The target is a bacterial type II toxin-antitoxin system toxin of the RelE/ParE family.

Target sequence: MKVRFLEIAEIELDQAVHWYGAQAPGLGDAFLIEVLSAADRIASLPEAWHLLGKGIRRCRLSRFPYGLIYTIDDGIVLVLAVAHLHRRPDYWRDRLQR

Starting minibinder sequence: QEEEEEEEEESRKFFRTIRKRREMMQRLPNLDARIKLYFIRHYLRRIRAFRRRVGVELEEEEELLREEEEEEEEVEEEVEEEEEEERRRRR

In silico complex, binder last:
């Protein structure tokens, strides 16, 4: 199944990568690997991950306190957010409307 | 001595990470081209920075850099195709 990221989710990804890269050598690289792993899990079994409601789901990264927030739209996985798990729940809710 | 061991370990982890990224992306042929390009460019920047700081001594590492640059070109073409298709849909 095709996996796309919203531009705002790409920005969140880039922000997290830079933040972790500043914390320790190679940590940003590892974060990207974890994002690829989560995308692979979602693409393989799109309906297997935690349901947040309204068709929106979350797949957590195993090594970082982040999750990919996504929905399935027209047979495509659309990643709405690369979200730190301690942020306000559903801060990404309005992204589907625009 | 300890500094040398840490640098060698960092190098091994770095190149292992690049190989893992490539293997995983081969398993995700349907990943959007723009995000694929972001991943590739990130690691290219990291390879180039690593070479400036430490130097690349092995032929295998130089081959990996060439392969990443080739992949970047391929995915850049994919992005251009996807952006052109998107513009057509908007018209």
């Amino acid at each position: 199944m095709k996996v796309r990221f919203l531009e705002i989710a790409e920005i969140e990804l880039d922000q997290a990568v830079h933040w972790y890269g500043a914390q320790a050598p190679g940590l940003g690289d590892a974060f990207l690997i974890e994002v690829l792993s989560a995308a692979d899990r979602i693409a393989s079994l799109p309906e297997a991950w935690h349901l947040l409601g309204k068709g929106i789901r979350r797949c957590r990264l195993s090594r970082f306190p982040y999750g990919l927030i996504y929905t399935i739209d027209d047979g495509i996985v659309l990643v709405l957010a690369v979200a730190h798990l301690h942020r306000r729940p559903d801060y990404w809710r309005d992204r589907l409307q625009r | 001595q300890e500094e040398e061991e840490e640098e060698e370990e960092e190098s091994r982890k770095f190149f292992r990470t690049i190989r893992k990224r490539r293997e995983m992306m081969q398993r995700l042929p349907n990943l959007d081209a723009r995000i694929k390009l972001y991943f590739i460019r990130h690691y290219l920047r990291r390879i180039r920075a690593f070479r400036r700081r430490v130097g690349v001594e092995l032929e295998e590492e130089e081959e990996l850099l060439r392969e990443e640059e080739e992949e970047e070109e391929e995915v850049e073409e994919e992005v251009e195709e996807e952006e052109e298709e998107e513009r057509r849909r908007r018209r």

All structures and effects described here come from computational prediction, and none has been measured.

Step 1 applies R27->K and N30->I to the starting binder, which serves as the first baseline, and is predicted to impair binding. In helix 1, R27 forms a salt bridge with target D40 that the shorter lysine does not keep. I30, in the following loop, retains the backbone hydrogen bond to target V3 and exchanges contact with K2 for V3 and A43. Helix 1 also loses contacts with target I33 and L36. The missing salt bridge is a plausible cause, but neither mutation is isolated.

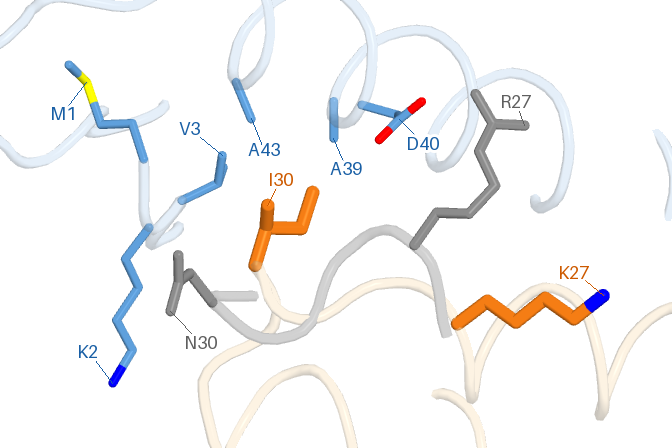
R27->K and N30->I near target M1, K2, V3, D40 and A43, with old side chains gray, new ones orange and target residues blue. Each close-up shows one of several predicted models, with close polar atoms joined by dashes; the discussion ignores those that don't recur across predictions.

Step 2, E82->Q, is predicted to leave binding about the same. E82, in helix 3, only grazes target K2, and glutamine makes no lasting contact, so this peripheral charge seems to matter little. The baseline stays.

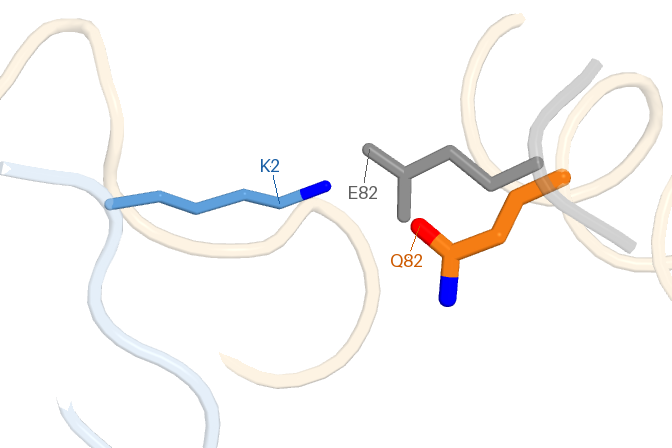
E82->Q beside target K2.

In step 3, Y38->I is predicted to destabilize the complex severely. From helix 2, Y38 lies against target L13, D14 and L32 and hydrogen-bonds to D14. The variant has no reliable placement on the target, but isoleucine probably lacks both the reach and the polar tip this site calls for.

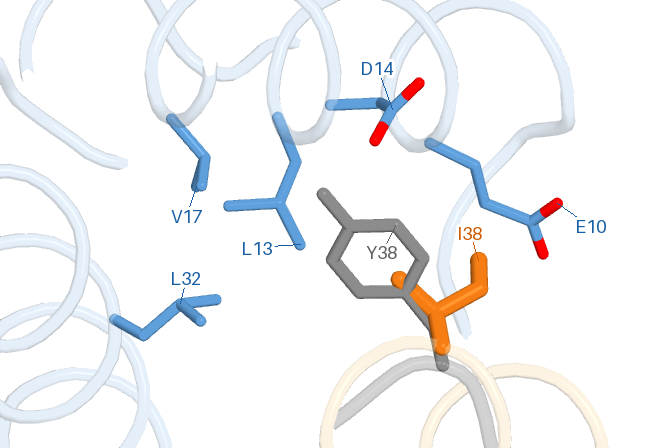
Y38->I with target E10, L13, D14, V17 and L32.

Step 4 combines D32->P and R34->A, and the variant is predicted to bind much worse. Loop residue D32 makes a backbone hydrogen bond with V3 on a target strand, while R34, in helix 2, forms a salt bridge with target E10. Proline has no amide hydrogen to donate and alanine has no charge, so both interactions may be lost, although the variant's position is too uncertain to confirm this.

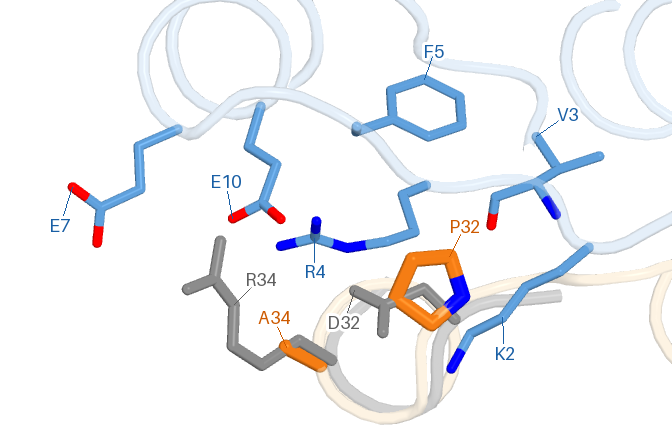
D32->P and R34->A overlaid on the baseline pose, near target V3, R4, F5 and E10.

Step 5 makes the loop mutation N30->D, which is predicted to improve binding. Aspartate keeps the backbone hydrogen bond to target V3 and the contact with K2, while letting go of M1, and binder F39 gains contact with target V35. A negative charge may suit the neighboring lysine, though no salt bridge appears. This variant becomes the baseline.

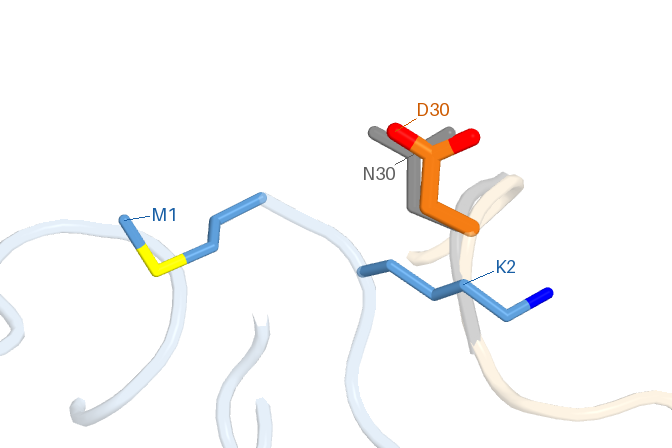
N30->D next to target M1 and K2.

Step 6 brings together T17->H, K20->E and L58->N, with no appreciable change in predicted binding. In helix 1, histidine rests against target D29, A30 and I33, where threonine only brushes D29 and I33. Position 20 stays on target I33, loop position 58 makes no steady contact in either form, and binder F39 loses target V35. The added contacts bring no net gain, and the baseline is retained.

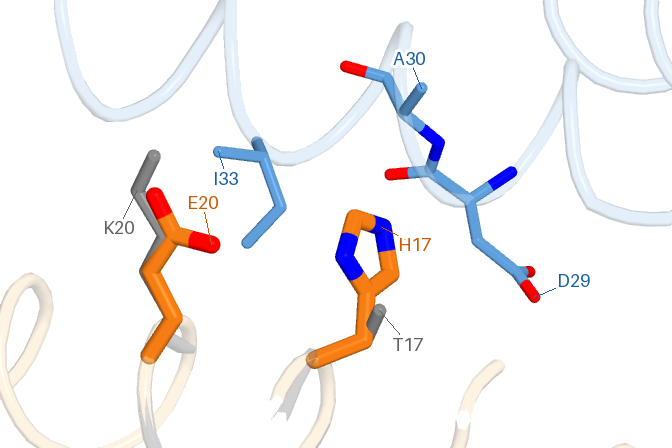
T17->H and K20->E with target D29, A30 and I33.

In step 7, F14->L and K20->E, both in helix 1, are predicted to stabilize the complex. F14 has no steady target contact and leucine just reaches target D29. Glutamate meets target I33 as lysine does, and binder I35 loses contact with target L13. These small shifts do not explain the gain or show which mutation supplies it. Both enter the baseline.

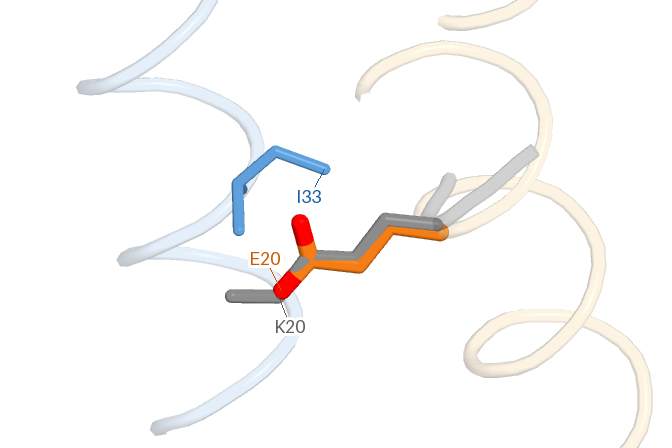
K20->E beside target I33.

Step 8 introduces E20->F, F39->D and E86->R, which together are expected to hurt binding badly. In the baseline, E20 touches target I33, F39 in helix 2 covers target L32, V35 and L36, and E86 in helix 3 forms a salt bridge with target R4. No dependable arrangement emerges for the variant. Placing a carboxylate on a hydrophobic patch is probably costly, and the charge reversal opposite R4 may add to the penalty.

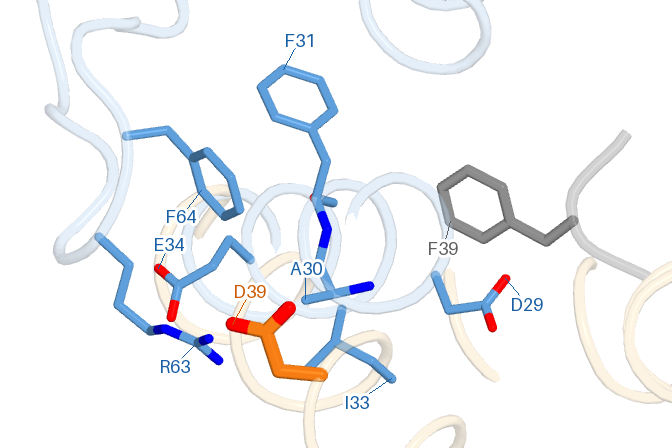
F39->D overlaid on the baseline pose, with target residues including D29, A30, F31 and I33.

With I35->K and F39->P, step 9 is predicted to impair binding greatly. Both positions belong to the nonpolar face of helix 2, with I35 against target F5 and E10 and F39 against L32, V35 and L36. The variant cannot be placed with confidence. Lysine would bring a charge to target F5, and proline would remove the aromatic ring and probably distort the helix.

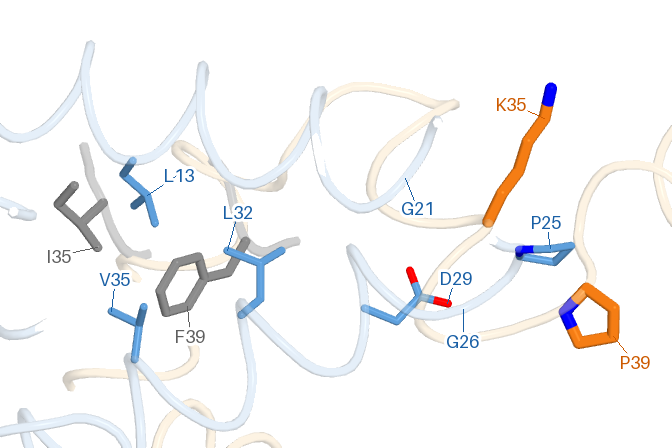
I35->K and F39->P overlaid on the baseline pose, with target residues including L13, D29, L32 and V35.

Step 10 pairs L28->H with E82->D and is predicted to destabilize the complex strongly. Loop residue L28 sits against target A39 and D40, whereas E82 has only a glancing contact with target K2. The new contacts are uncertain. Since position 82 tolerates glutamine, the polar ring replacing leucine is the likelier cause.

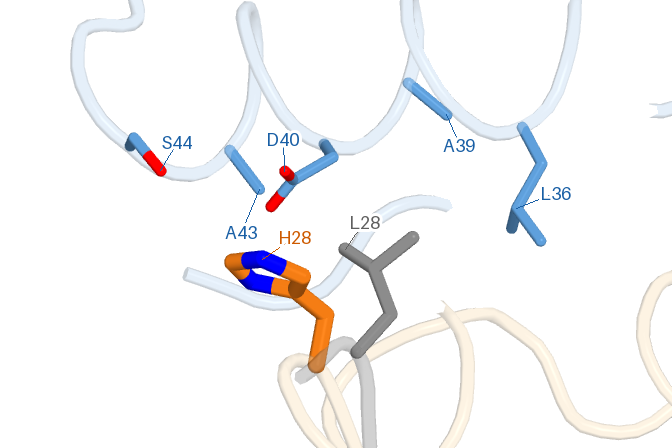
L28->H with target L36, A39, D40, A43 and S44.

The step 11 variant, L31->W with Y38->L, is predicted to bind far worse. L31 in the loop contacts target V3, and Y38 spans target L13, D14 and L32. The variant finds no well-defined position. Leucine, like isoleucine in step 3, cannot supply tyrosine's hydrogen bond to D14, and tryptophan may also crowd the loop.

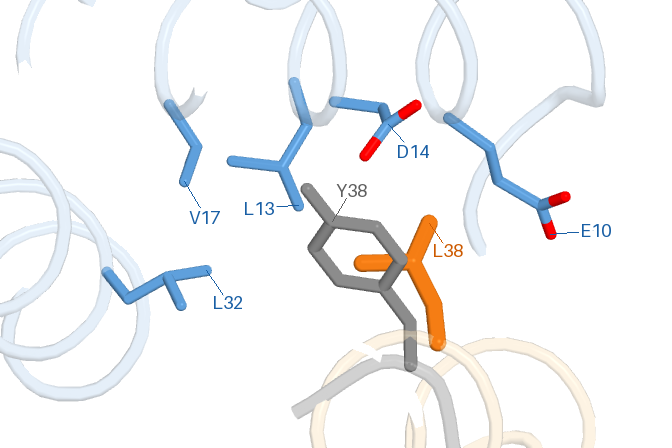
Y38->L with target E10, L13, D14, V17 and L32.

Step 12, L28->Y, is expected to hurt binding. Tyrosine keeps the loop's contact with target D40 but loses A39, and binder R21 comes away from target L36. Together with step 10, this suggests that the site suits a compact aliphatic side chain better than a polar ring.

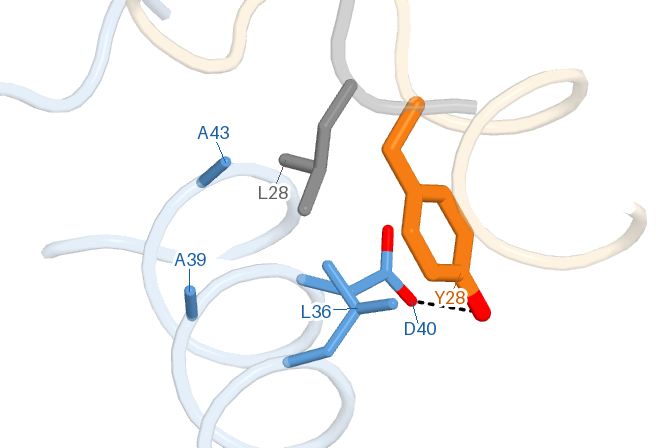
L28->Y with target L36, A39, D40 and A43.

Step 13 combines T17->H, M24->I and Y43->F and is predicted to improve binding. H17 extends the contact of helix 1 from target I33 to D29 and A30. In the same helix, I24 keeps target L36 and S37 and trades I33 for D40, against which binder R27 now also rests. In helix 2, F43 gives up tyrosine's hydrogen bond to the backbone of target D29, stays beside that residue and shifts from L32 to I33. A closer fit along this target helix may outweigh the lost bond, but no single mutation can be credited. All three join the baseline.

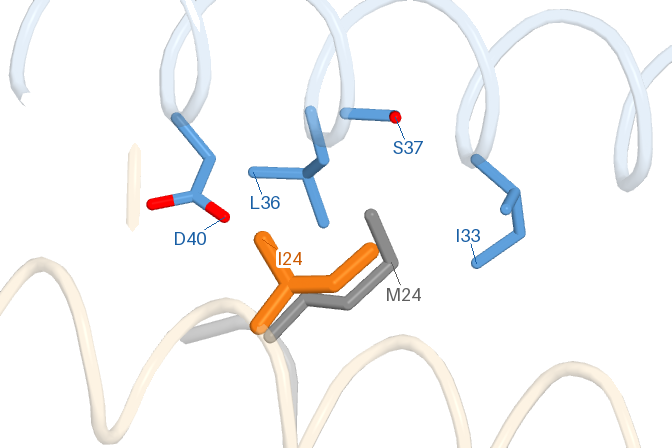
M24->I with target I33, L36, S37 and D40.

In step 14, R21->A with D32->P is predicted to destabilize the complex markedly. R21, in helix 1, lies along target L36, while alanine only skims I33 and L36. P32 remains beside target V3 and R4 but loses the backbone hydrogen bond to V3. Binder L31 also leaves V3, and R27 sits less closely against target D40. The loop appears to lose its hold on the target strand.

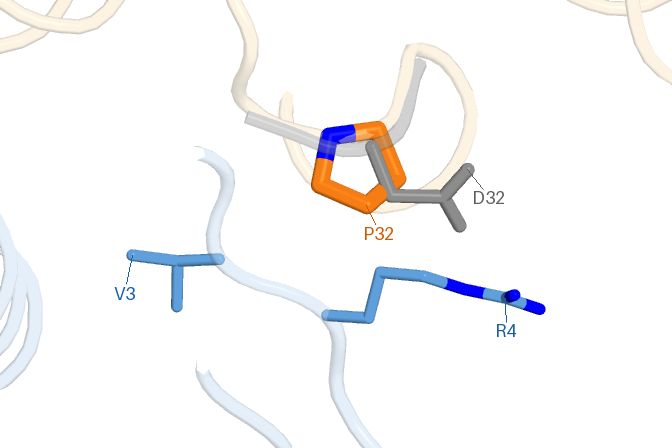
D32->P beside target V3 and R4.

Step 15 makes R21->A alone, and this is predicted to impair binding. Alanine again makes only faint contact with target I33 and L36, while binder R27 loosens against target D40 and F39 loses target L13. The long arginine side chain probably helps seat helix 1. The penalty is smaller than in step 14, which implies that D32->P carries a cost of its own.

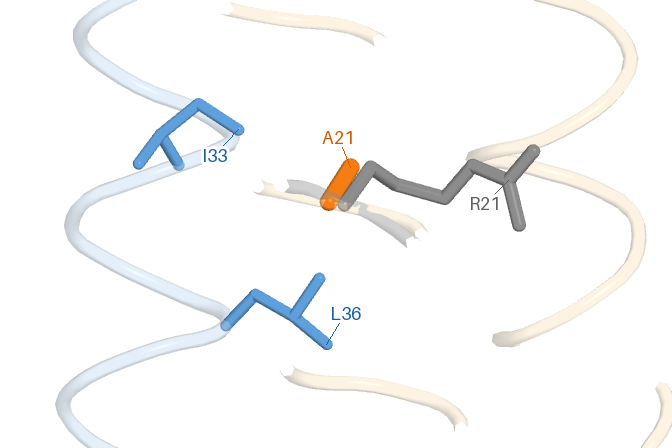
R21->A with target I33 and L36.

Step 16 introduces R27->Y and Y38->R, giving a variant predicted to bind worse. Y27 only grazes target D40 and cannot form the salt bridge. R38 gains salt bridges with target E10 and D14 but abandons L13 and L32. Its length and polar tip may explain why it fares better than isoleucine or leucine there, yet the new charge pairs do not offset the combined losses.

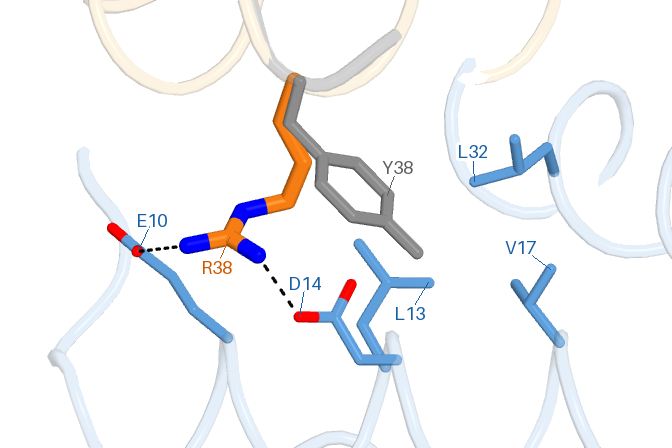
Y38->R with target E10, L13, D14, V17 and L32.

In step 17, R21->F and L31->I are expected to hurt binding. Phenylalanine preserves the contact of helix 1 with target L36. In the loop, leucine's firm contact with target V3 gives way to light contacts between isoleucine and V3, F5 and L36. The different branching may fit poorly, although a cost from removing arginine cannot be excluded.

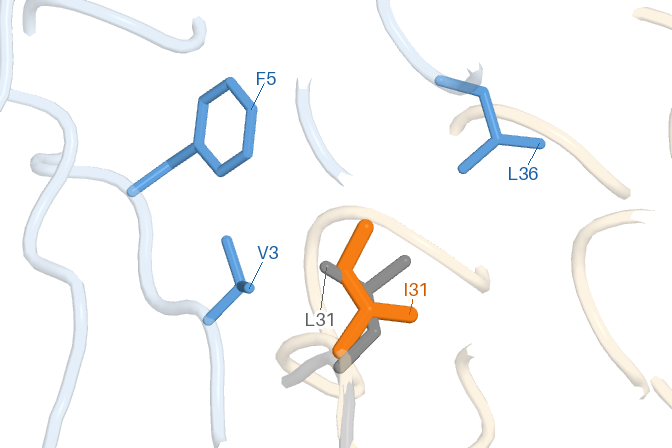
L31->I with target V3, F5 and L36.

Step 18 combines R21->A, I35->V and E78->K and is predicted to destabilize the complex. A21 scarcely reaches target L36, and the smaller V35 keeps target F5 but loses E10. Position 78, in helix 3, has no steady contact either way. Binder E20 and F43 also lose target I33, and R27 loosens against D40. R21->A is unfavorable alone, so the effects of the other mutations remain unresolved.

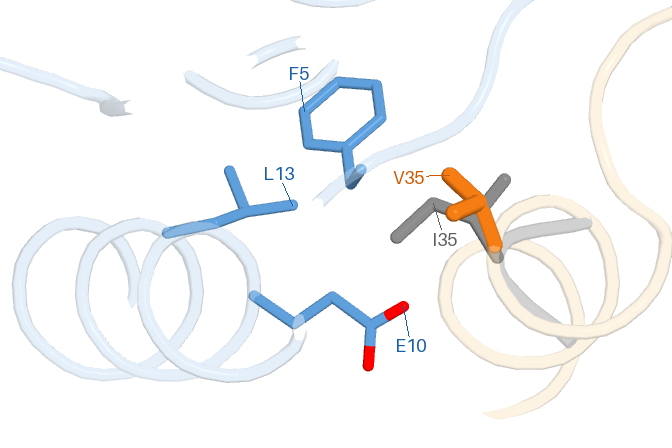
I35->V with target F5, E10 and L13.

The best design is the step 13 baseline, carrying F14->L, T17->H, K20->E, M24->I, N30->D and Y43->F. It is predicted to bind far better than the starting design, with a confidently modelled interface.

Final sequence: QEEEEEEEEESRKLFRHIRERREIMQRLPDLDARIKLYFIRHFLRRIRAFRRRVGVELEEEEELLREEEEEEEEVEEEVEEEEEEERRRRR

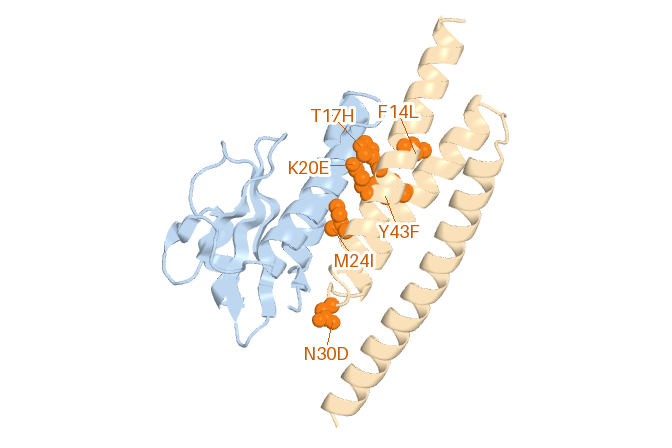
The final complex, with the target pale blue, the binder pale orange and side chains that differ from the start as orange spheres.

The predictions favor a binder that covers the target's hydrophobic surface around L13, L32, I33 and L36 and meets the acidic residues at its edges. In binder helix 2, this means an aromatic side chain with a hydrogen-bonding tip at 38, toward target D14, and nonpolar residues at 35, 39 and 43. H42 and R46 provide polar partners for target D29, though neither is varied here. In helix 1, the predictions favor a long side chain at 21, preferably arginine, over target L36, and arginine at 27 for target D40. H17 and I24 suit this face as part of a combination. The binder loop fares best with leucine at 28 and 31, aspartate at 30 near target K2, and a residue at 32 whose backbone can hydrogen-bond to target V3.

The changes to avoid, by these predictions, are aliphatic replacements for binder Y38, polar rings at 28, alanine at 21 and proline at 32. Charge or proline on the nonpolar face of helix 2 and loss of the salt bridge to target D40 also look unfavorable, although that evidence comes only from combined mutations.